# Designing a nanobody against fox CD94

The surface this nanobody covers is a patch of hydrophobic side chains, mostly on beta strands, bordered by loops carrying both positive and negative charges. It belongs to the natural killer cell antigen CD94, isoform X2, from the fox genus Vulpes. Every structure and outcome here is a computer prediction, untested by experiment.

Target: MAVLLTESIQPTLSPGPITELQKGSDCCSCPKRWIGHQCNCYLFFDELKSWTESRDFCASQNSSLLHIQNRDELHFVSSSKRFYWIGVYYSKENGTWLWENGLALSQDLLQKIQTFDAKKCVIYSSSHSVLDVSCEDKHSFICKQELM

Starting nanobody: QVQLQESGGGLVQAGGSLRLSCAASGGTISDYNMGWFRQAPGKEREFVAASFRSGGSTYYADSVRGRFTISRDNAKNTVYLEMNSLKPEDTAVYYCAAERVVPGGAEDEGGDFFWGQGTQVTVSS

Structure prediction before any mutation:
């Protein structure tokens, strides 16, 4: 587990009504073993799993495979330099790769995935690089839980 | 902890070939995903090639696919990058990288790549 480290480890949790989401201090409250950053909680999981196993594991934790939304987040995750599964799929409807939340991958953050093969899955390899690889390969992964 | 030492860099004309070596010590490469990265002056370090322990698959950046080949020699505990049809754009310091591939346990907490010191490759036009 990357103890990154020194980035704010201050988890957040929602007080008040049972389903109310909060801002500010609640953005820093994360479950044990999860690392908080910018109102999100991240679990860097070193056990190797296939893409589907990794996605299902994150889902079981009320979270999803990593989706990288901005440069600060990219910098945060890139400090843990391993190969990680990320939450990207090929959308036949849109003719392109999307994050599982439906947003397009930003060219400013990550290099384009050049192949359009729905049978492939995507790892983050460092810096701005992603690779389309066999979904059956076993890799570490990052789960992300948005608190807002 | 595994330590990595690259060698085989040098000056070569465009269209030429080089083979880089990455000798490992303090660990057995069969326990690691192995990769090559490169960094040109003023640019970020970028992925070049990987040889994954799981499934034995190899992967390449689009810019080198078909020209570069990563391979392993477990008996010599060494990883190679065979570079053919070199272009001036391939000029960079090349780094060998290792990522330990073990089930989650205390020994593998927060693992980054282990990096070599780098070897310079210069491709003249």
């Amino acid at each position: 587990m990357a103890v990154l480290l020194t980035e704010s480890i201050q988890p957040t949790l929602s007080p008040g009504p049972i389903t109310e989401l909060q801002k500010g201090s609640d953005c820093c409250s994360c479950p044990k073993r999860w690392i908080g950053h910018q109102c999100n909680c991240y679990l860097f999981f070193d056990e190797l799993k296939s893409w589907t196993e990794s996605r299902d594991f994150c889902a079981s934790q009320n979270s999803s495979l990593l989706h990288i939304q901005n440069r600060d987040e990219l910098h945060f995750v890139s400090s843990s330099k391993r190969f990680y599964w990320i939450g990207v799929y090929y959308s036949k409807e849109n003719g392109t790769w999307l994050w599982e939340n439906g947003l397009a991958l930003s060219q400013d953050l990550l290099q384009k995935i050049q192949t359009f093969d729905a049978k492939k899955c995507v790892i983050y390899s460092s810096s701005h690089s992603v690779l389309d690889v066999s979904c059956e390969d076993k890799h570490s992964f990052i789960c992300k839980q948005e608190l807002m | 902890q595994v330590q990595l030492q690259e060698s085989g860099g040098g000056l070569v004309q465009a269209g030429g070939s080089l083979r880089l070596s990455c000798a490992a010590s303090g660990g057995t490469i069969s326990d690691y995903n192995m990769g090559w990265f490169r960094q040109a002056p003023g640019k970020e370090r970028e992925f070049v090639a990987a040889s994954f322990r799981s499934g034995g698959s190899t992967y390449y950046a689009d810019s080198v696919r078909g020209r570069f080949t990563i391979s392993r020699d477990n008996a010599k505990n060494t990883v190679y990058l065979e570079m053919n049809s070199l272009k001036p754009e391939d000029t960079a310091v090349y780094y060998c990288a290792a990522e330990r591939v073990v089930p989650g346990g205390a020994e593998d907490e927060g693992g980054d790549f282990f990096w070599g010191q780098g070897t310079q490759v210069t491709v003249s036009s």

Numbering runs sequentially along each chain, with no antibody scheme. Initially, the binder's framework Phe47 and CDR2 residues Phe52 and Tyr59 cover target Phe83, Ile123, Leu131 and Val133, while CDR3 meets target Lys81 and Arg82. Each candidate edits the baseline, the best binder so far.

1. Y59N/G110A. Binder Tyr59 rests against target Leu131 and Val133, while Gly110, in CDR3, grazes target Asp46. Where does this candidate stand against the baseline in predicted binding? Result: behind it. The model finds no reliable placement. Small, polar asparagine may cover those hydrophobic residues poorly, though either edit could be responsible.

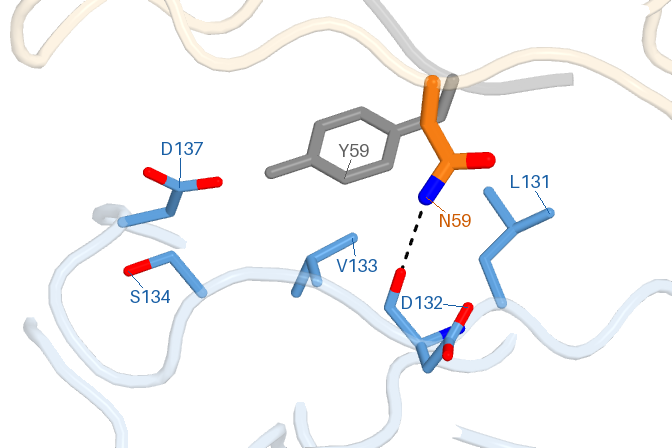
Y59N near target Leu131 and Val133, with the old side chain gray, the new one orange and target residues blue. Dashes in these pictures mark polar contacts in a single prediction; the discussion ignores those that don't recur across predictions.

2. E99W/R100D. In CDR3, Glu99 forms a salt bridge with target Arg82 and a hydrogen bond to the target's Phe83 backbone; Arg100 only brushes target Arg82. Is predicted binding better afterward? Result: no, it is far worse, and the docking becomes uncertain. Tryptophan cannot form the salt bridge, a plausible cause, although the charge reversal at 100 may contribute.

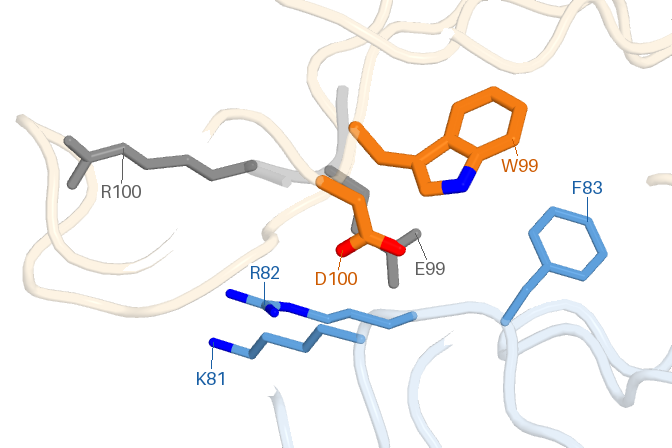
E99W/R100D beside target Lys81, Arg82 and Phe83.

3. A106V/E107S. Neither CDR3 residue, Ala106 or Glu107, has a lasting hold on the target. Where does the model place this candidate? Result: above the baseline, which it replaces. The binder repositions, and Val106 lies against target Arg33, Leu43 and Phe45. Ser107 bonds backbone to backbone with target Phe44 and hydrogen-bonds to target Asp46, whose backbone now pairs with binder Gly105. Added hydrophobic surface and one less acid near Asp46 probably let the loop settle.

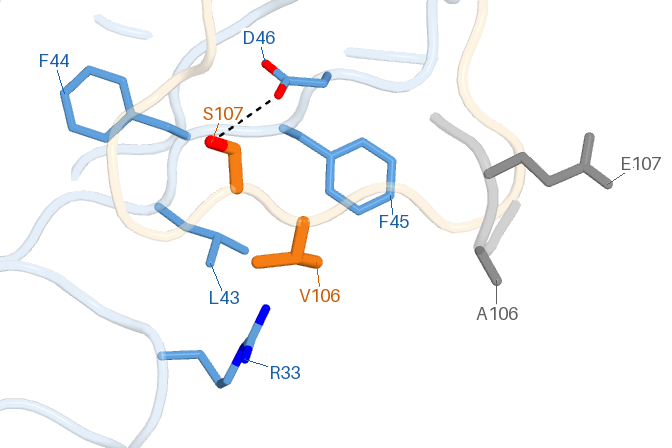
A106V/E107S by target Arg33, Leu43, Phe44, Phe45 and Asp46, with the old binder laid onto the new pose.

4. Y59F/G104S. Binder Tyr59 now touches target Val133 and hydrogen-bonds to the target's Ser134 backbone; Gly104, in CDR3, skims target Phe45 and Glu47. Is this binder predicted to be stickier? Result: no, much less sticky, with no dependable docking. Phenylalanine lacks the hydroxyl and serine restricts the loop more than glycine, but we cannot tell which matters.

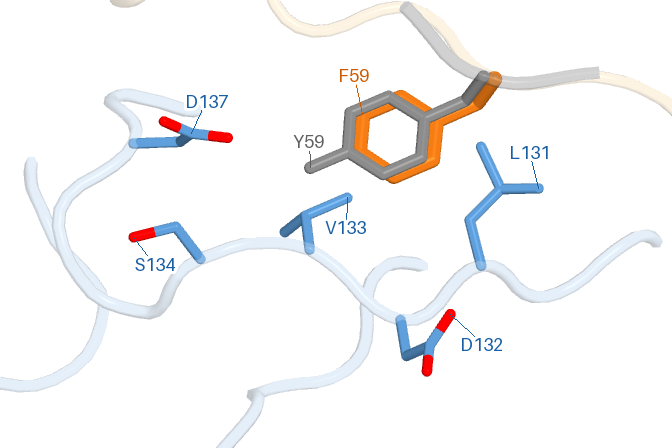
Y59F near target Leu131, Val133 and Ser134.

5. N33L/G105T/S107N/G111S. Asn33, in CDR1, hydrogen-bonds to the target's Lys138 backbone. Binder Gly105 and Ser107 hold target Asp46 and Phe44, and Gly111 lightly touches the target around Lys81. How does computed binding compare with the baseline's? Result: far behind. No convincing complex emerges. Three hydrogen-bonding residues change together, so blame cannot be assigned to one.

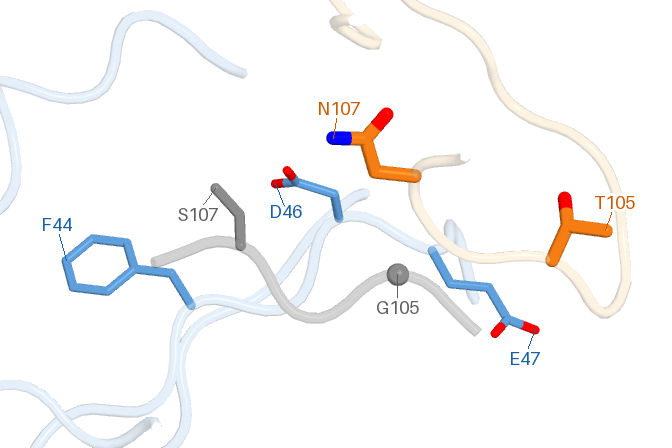
G105T/S107N near target Phe44, Asp46 and Glu47, with the variant laid onto the earlier pose.

6. G104R/G111P. Both CDR3 glycines make only glancing contact, Gly104 near target Glu47 and Gly111 near target Lys81. Does predicted binding improve? Result: no, it falls sharply. The binder moves and neither new residue engages. Binder Gly105, Val106 and Asp112 lose their holds on target Asp46, Arg33 and Lys81, respectively. The loop may need shapes that glycine adopts more easily.

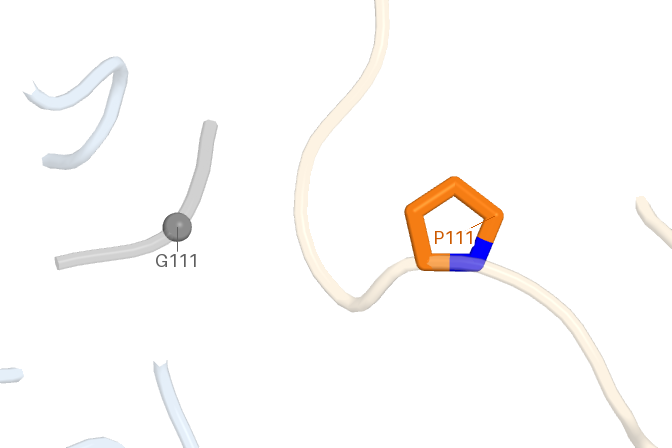
G111P, with the old binder laid onto the new pose and no target residue close enough to draw.

7. V102G/V106P. In CDR3, Val102 grazes target Asp46 and Glu47, while Val106 sits against target Arg33, Leu43 and Phe45. Where does this candidate land in the predictions? Result: on par, and the baseline stays. Pro106 keeps all three neighbors and adds a backbone hydrogen bond to target Arg33, but binder Phe113 loses its backbone bond with target Lys81. Compact, nonpolar proline seems a fair substitute for valine.

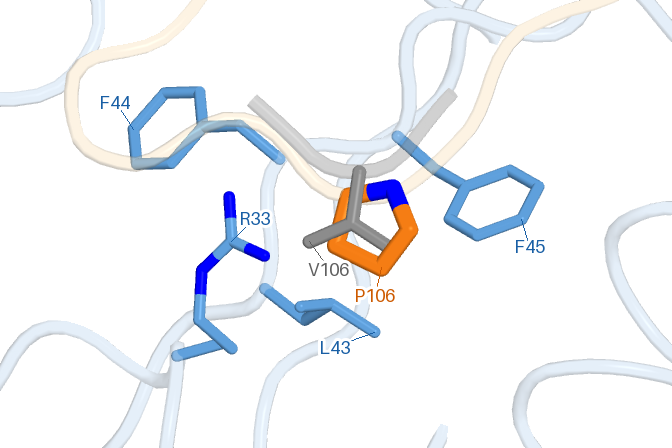
V106P beside target Arg33, Leu43 and Phe45.

8. G55D/Y59T. In CDR2, Gly55 has no regular partner, while Tyr59 contacts target Val133 and Ser134. Should we expect a stickier binder? Result: no, a far less sticky one, which the model cannot place reliably. Threonine may be too short to cover the hydrophobic strand, or aspartate may disturb the CDR2 turn.

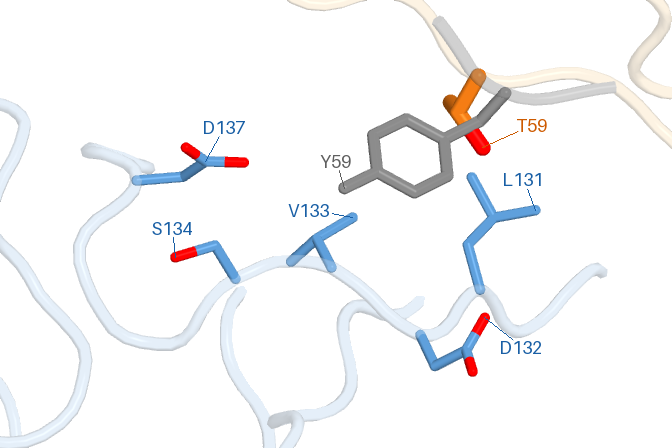
Y59T near target Leu131, Val133 and Ser134.

9. V101G/D112G. In CDR3, Val101 leans on target Leu48 and Asp112 on target Lys81. Where does predicted binding stand without these side chains? Result: ahead, making this the baseline. The glycines scarcely touch the target, and binder Phe113 loses its backbone bond with target Lys81, but binder Val102 gains one with target Asp46. Extra flexibility may let the loop fit that edge more closely.

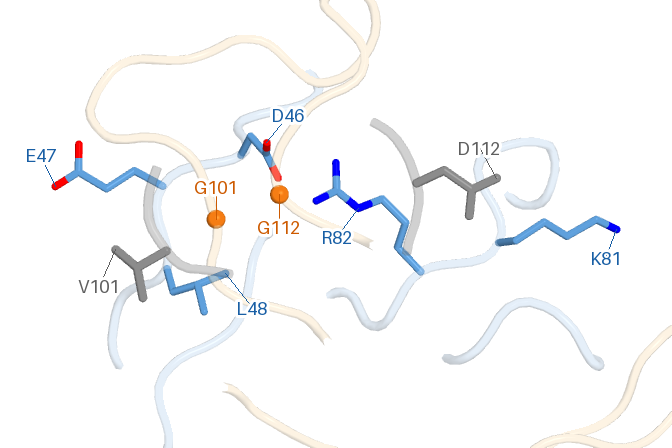
V101G/D112G near target Asp46, Leu48, Lys81 and Arg82.

10. V102G/S107E. Binder Val102 pairs its backbone with target Asp46; Ser107 does so with target Phe44 and also hydrogen-bonds to target Arg82. Is modelled binding better after the exchange? Result: no, it is worse. Both replacements make only faint contact, and those bonds disappear. Glutamate may be unwelcome beside Asp46, and glycine may loosen a backbone that now has a partner.

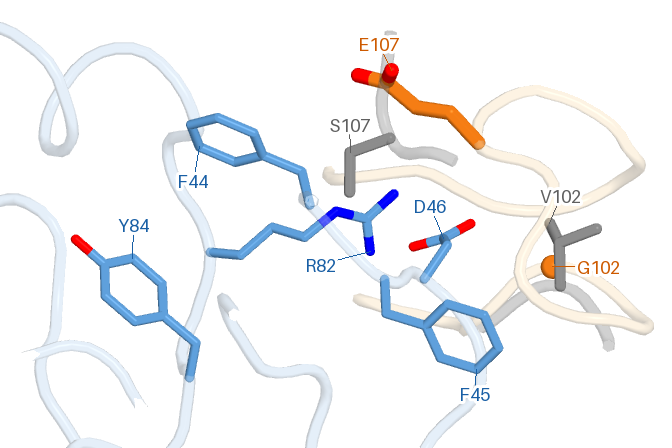
S107E/V102G near target Phe44, Asp46 and Arg82.

11. S54T/E109N. Ser54, in CDR2, hydrogen-bonds to target Asp137, while Glu109, in CDR3, has no consistent partner. Where does the prediction put this pair? Result: about level, so the baseline stays. Thr54 rests against target Asp137, and Asn109 just reaches target Ser80 and Arg82. A conservative swap and a peripheral one apparently change little.

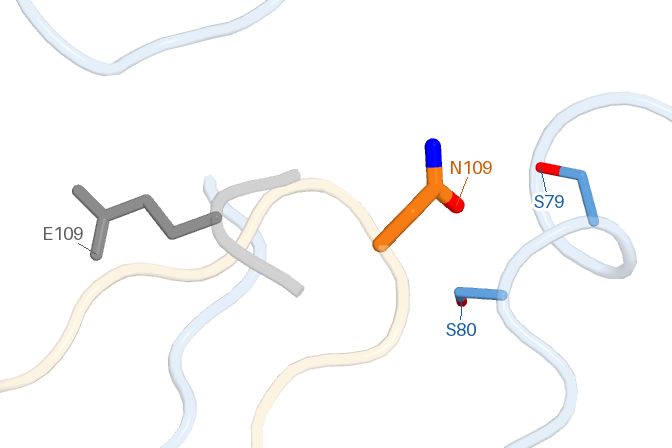
E109N near target Ser79 and Ser80, with the old binder laid onto the new pose.

12. S54T/Y59L/R100Y/E109N. The previous pair returns, joined by edits to binder Tyr59, which touches target Val133, and Arg100, which brushes target Leu48. Is this binder predicted to be stickier? Result: yes, and it becomes the baseline. It settles differently, with Leu59 against target Ser129, Val130 and Leu131, and the Tyr100 backbone hydrogen-bonded to target Arg82. Binder Arg45 gains a backbone bond to target Lys81, while Asn33 loses its bond to target Lys138. Since S54T/E109N alone changes little, Y59L, R100Y or both probably drive the gain, perhaps through leucine's fit along the strand.

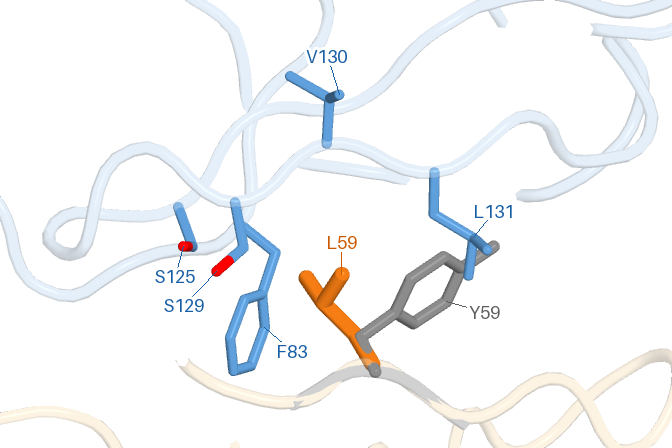
Y59L by target Ser129, Val130 and Leu131, with the old binder laid onto the new pose.

13. F52L/P103A. Binder Phe52 nestles among target Phe83, Ile123, Leu131 and His139; Pro103, in CDR3, grazes target Glu47. How does this candidate stand in computed binding? Result: far behind the baseline. Leu52 keeps target His139 and reaches Val133 but loses the other three partners, while Ala103 stays peripheral. Leucine probably cannot fill the ring's space.

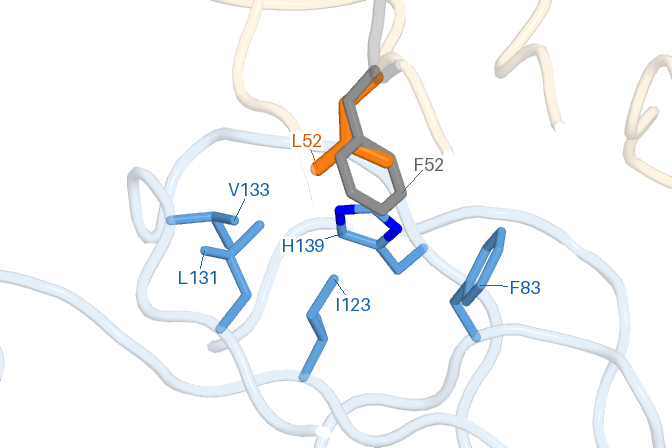
F52L among target Phe83, Ile123, Leu131, Val133 and His139.

14. F52I/G110L. Binder Phe52 has the same four partners, and Gly110 has no stable contact. Is predicted binding better this time? Result: no, much worse. Ile52 retains only target Ile123 and His139, and Leu110 finds no partner. Both aliphatic replacements at 52 lose target Phe83 and Leu131, suggesting that the broad ring matters, though neither is tested alone.

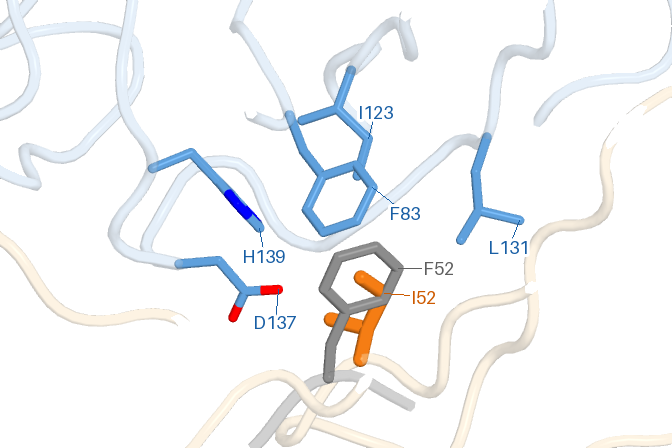
F52I among target Phe83, Ile123, Leu131 and His139.

15. G104P/V106L. The binder's Gly104 backbone hydrogen-bonds to target Glu47, and Val106 touches target Arg33. Where does the model rank this candidate? Result: far below the baseline. Pro104 meets target Phe45, but Leu106 loses contact and binder Gly105 no longer pairs with target Asp46. Proline's rigidity or leucine's extra length may pull the loop out of register.

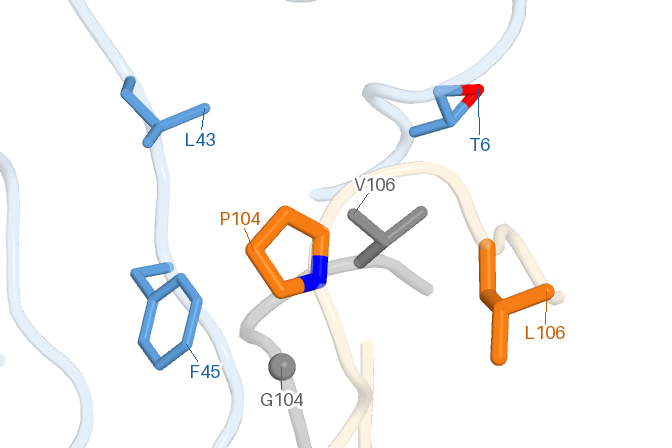
G104P/V106L near target Leu43 and Phe45, with the old binder laid onto the new pose.

16. N33W/S107N. Binder Asn33 now only skims target Lys138 and His139, and Ser107 only grazes target Asp46. Do these edits make a stickier binder in the model? Result: no, a far less sticky one, without a trustworthy placement. Such light contacts do not explain the drop, though larger side chains might crowd the loops.

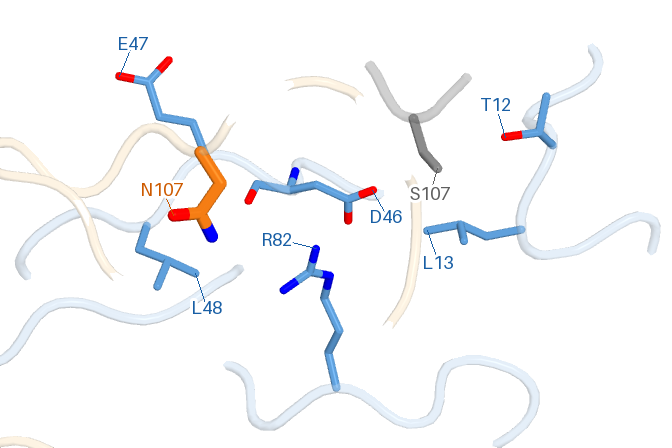
S107N near target Asp46, Glu47 and Arg82, with the variant laid onto the earlier pose.

The best design overall is candidate 12, carrying S54T/Y59L/R100Y/V101G/A106V/E107S/E109N/D112G. It has a confidently modelled interface and is predicted to bind far better than the starting nanobody.

Final nanobody: QVQLQESGGGLVQAGGSLRLSCAASGGTISDYNMGWFRQAPGKEREFVAASFRTGGSTLYADSVRGRFTISRDNAKNTVYLEMNSLKPEDTAVYYCAAEYGVPGGVSDNGGGFFWGQGTQVTVSS

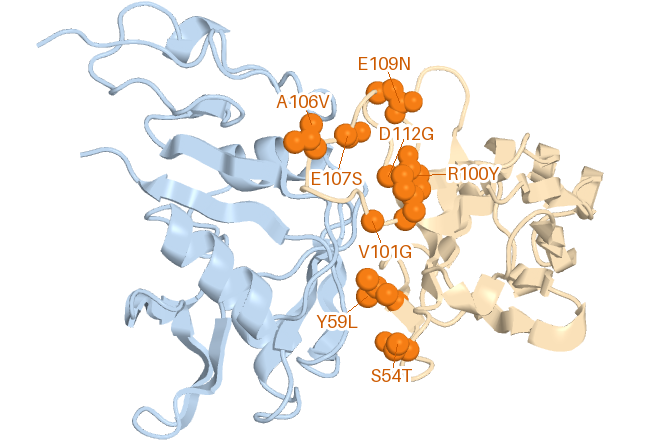
The final complex, with the target pale blue, the binder pale orange and side chains that differ from the start as orange spheres.

What does this target want? The predictions favor hydrophobic cover around target Phe83 and Leu131, supplied by aromatic rings at binder positions 47, 52 and 113 and leucine at 59. At the rim, they favor binder Glu99 opposite target Arg82 and a small hydroxyl side chain at 54 beside target Asp137.

Along target Asp46 and Glu47, they favor backbone hydrogen bonds from binder Val102, Gly104 and Gly105. That loop does best with glycines at 101 and 112, compact valine or proline at 106 against target Arg33, and serine at 107.

The predictions argue against aliphatic residues at 52, short polar ones at 59, losing the acid at 99, enlarging 33 or 107, and replacing glycine at 104, 105, 110 or 111. Because every candidate combines edits, these single-position preferences remain inferences.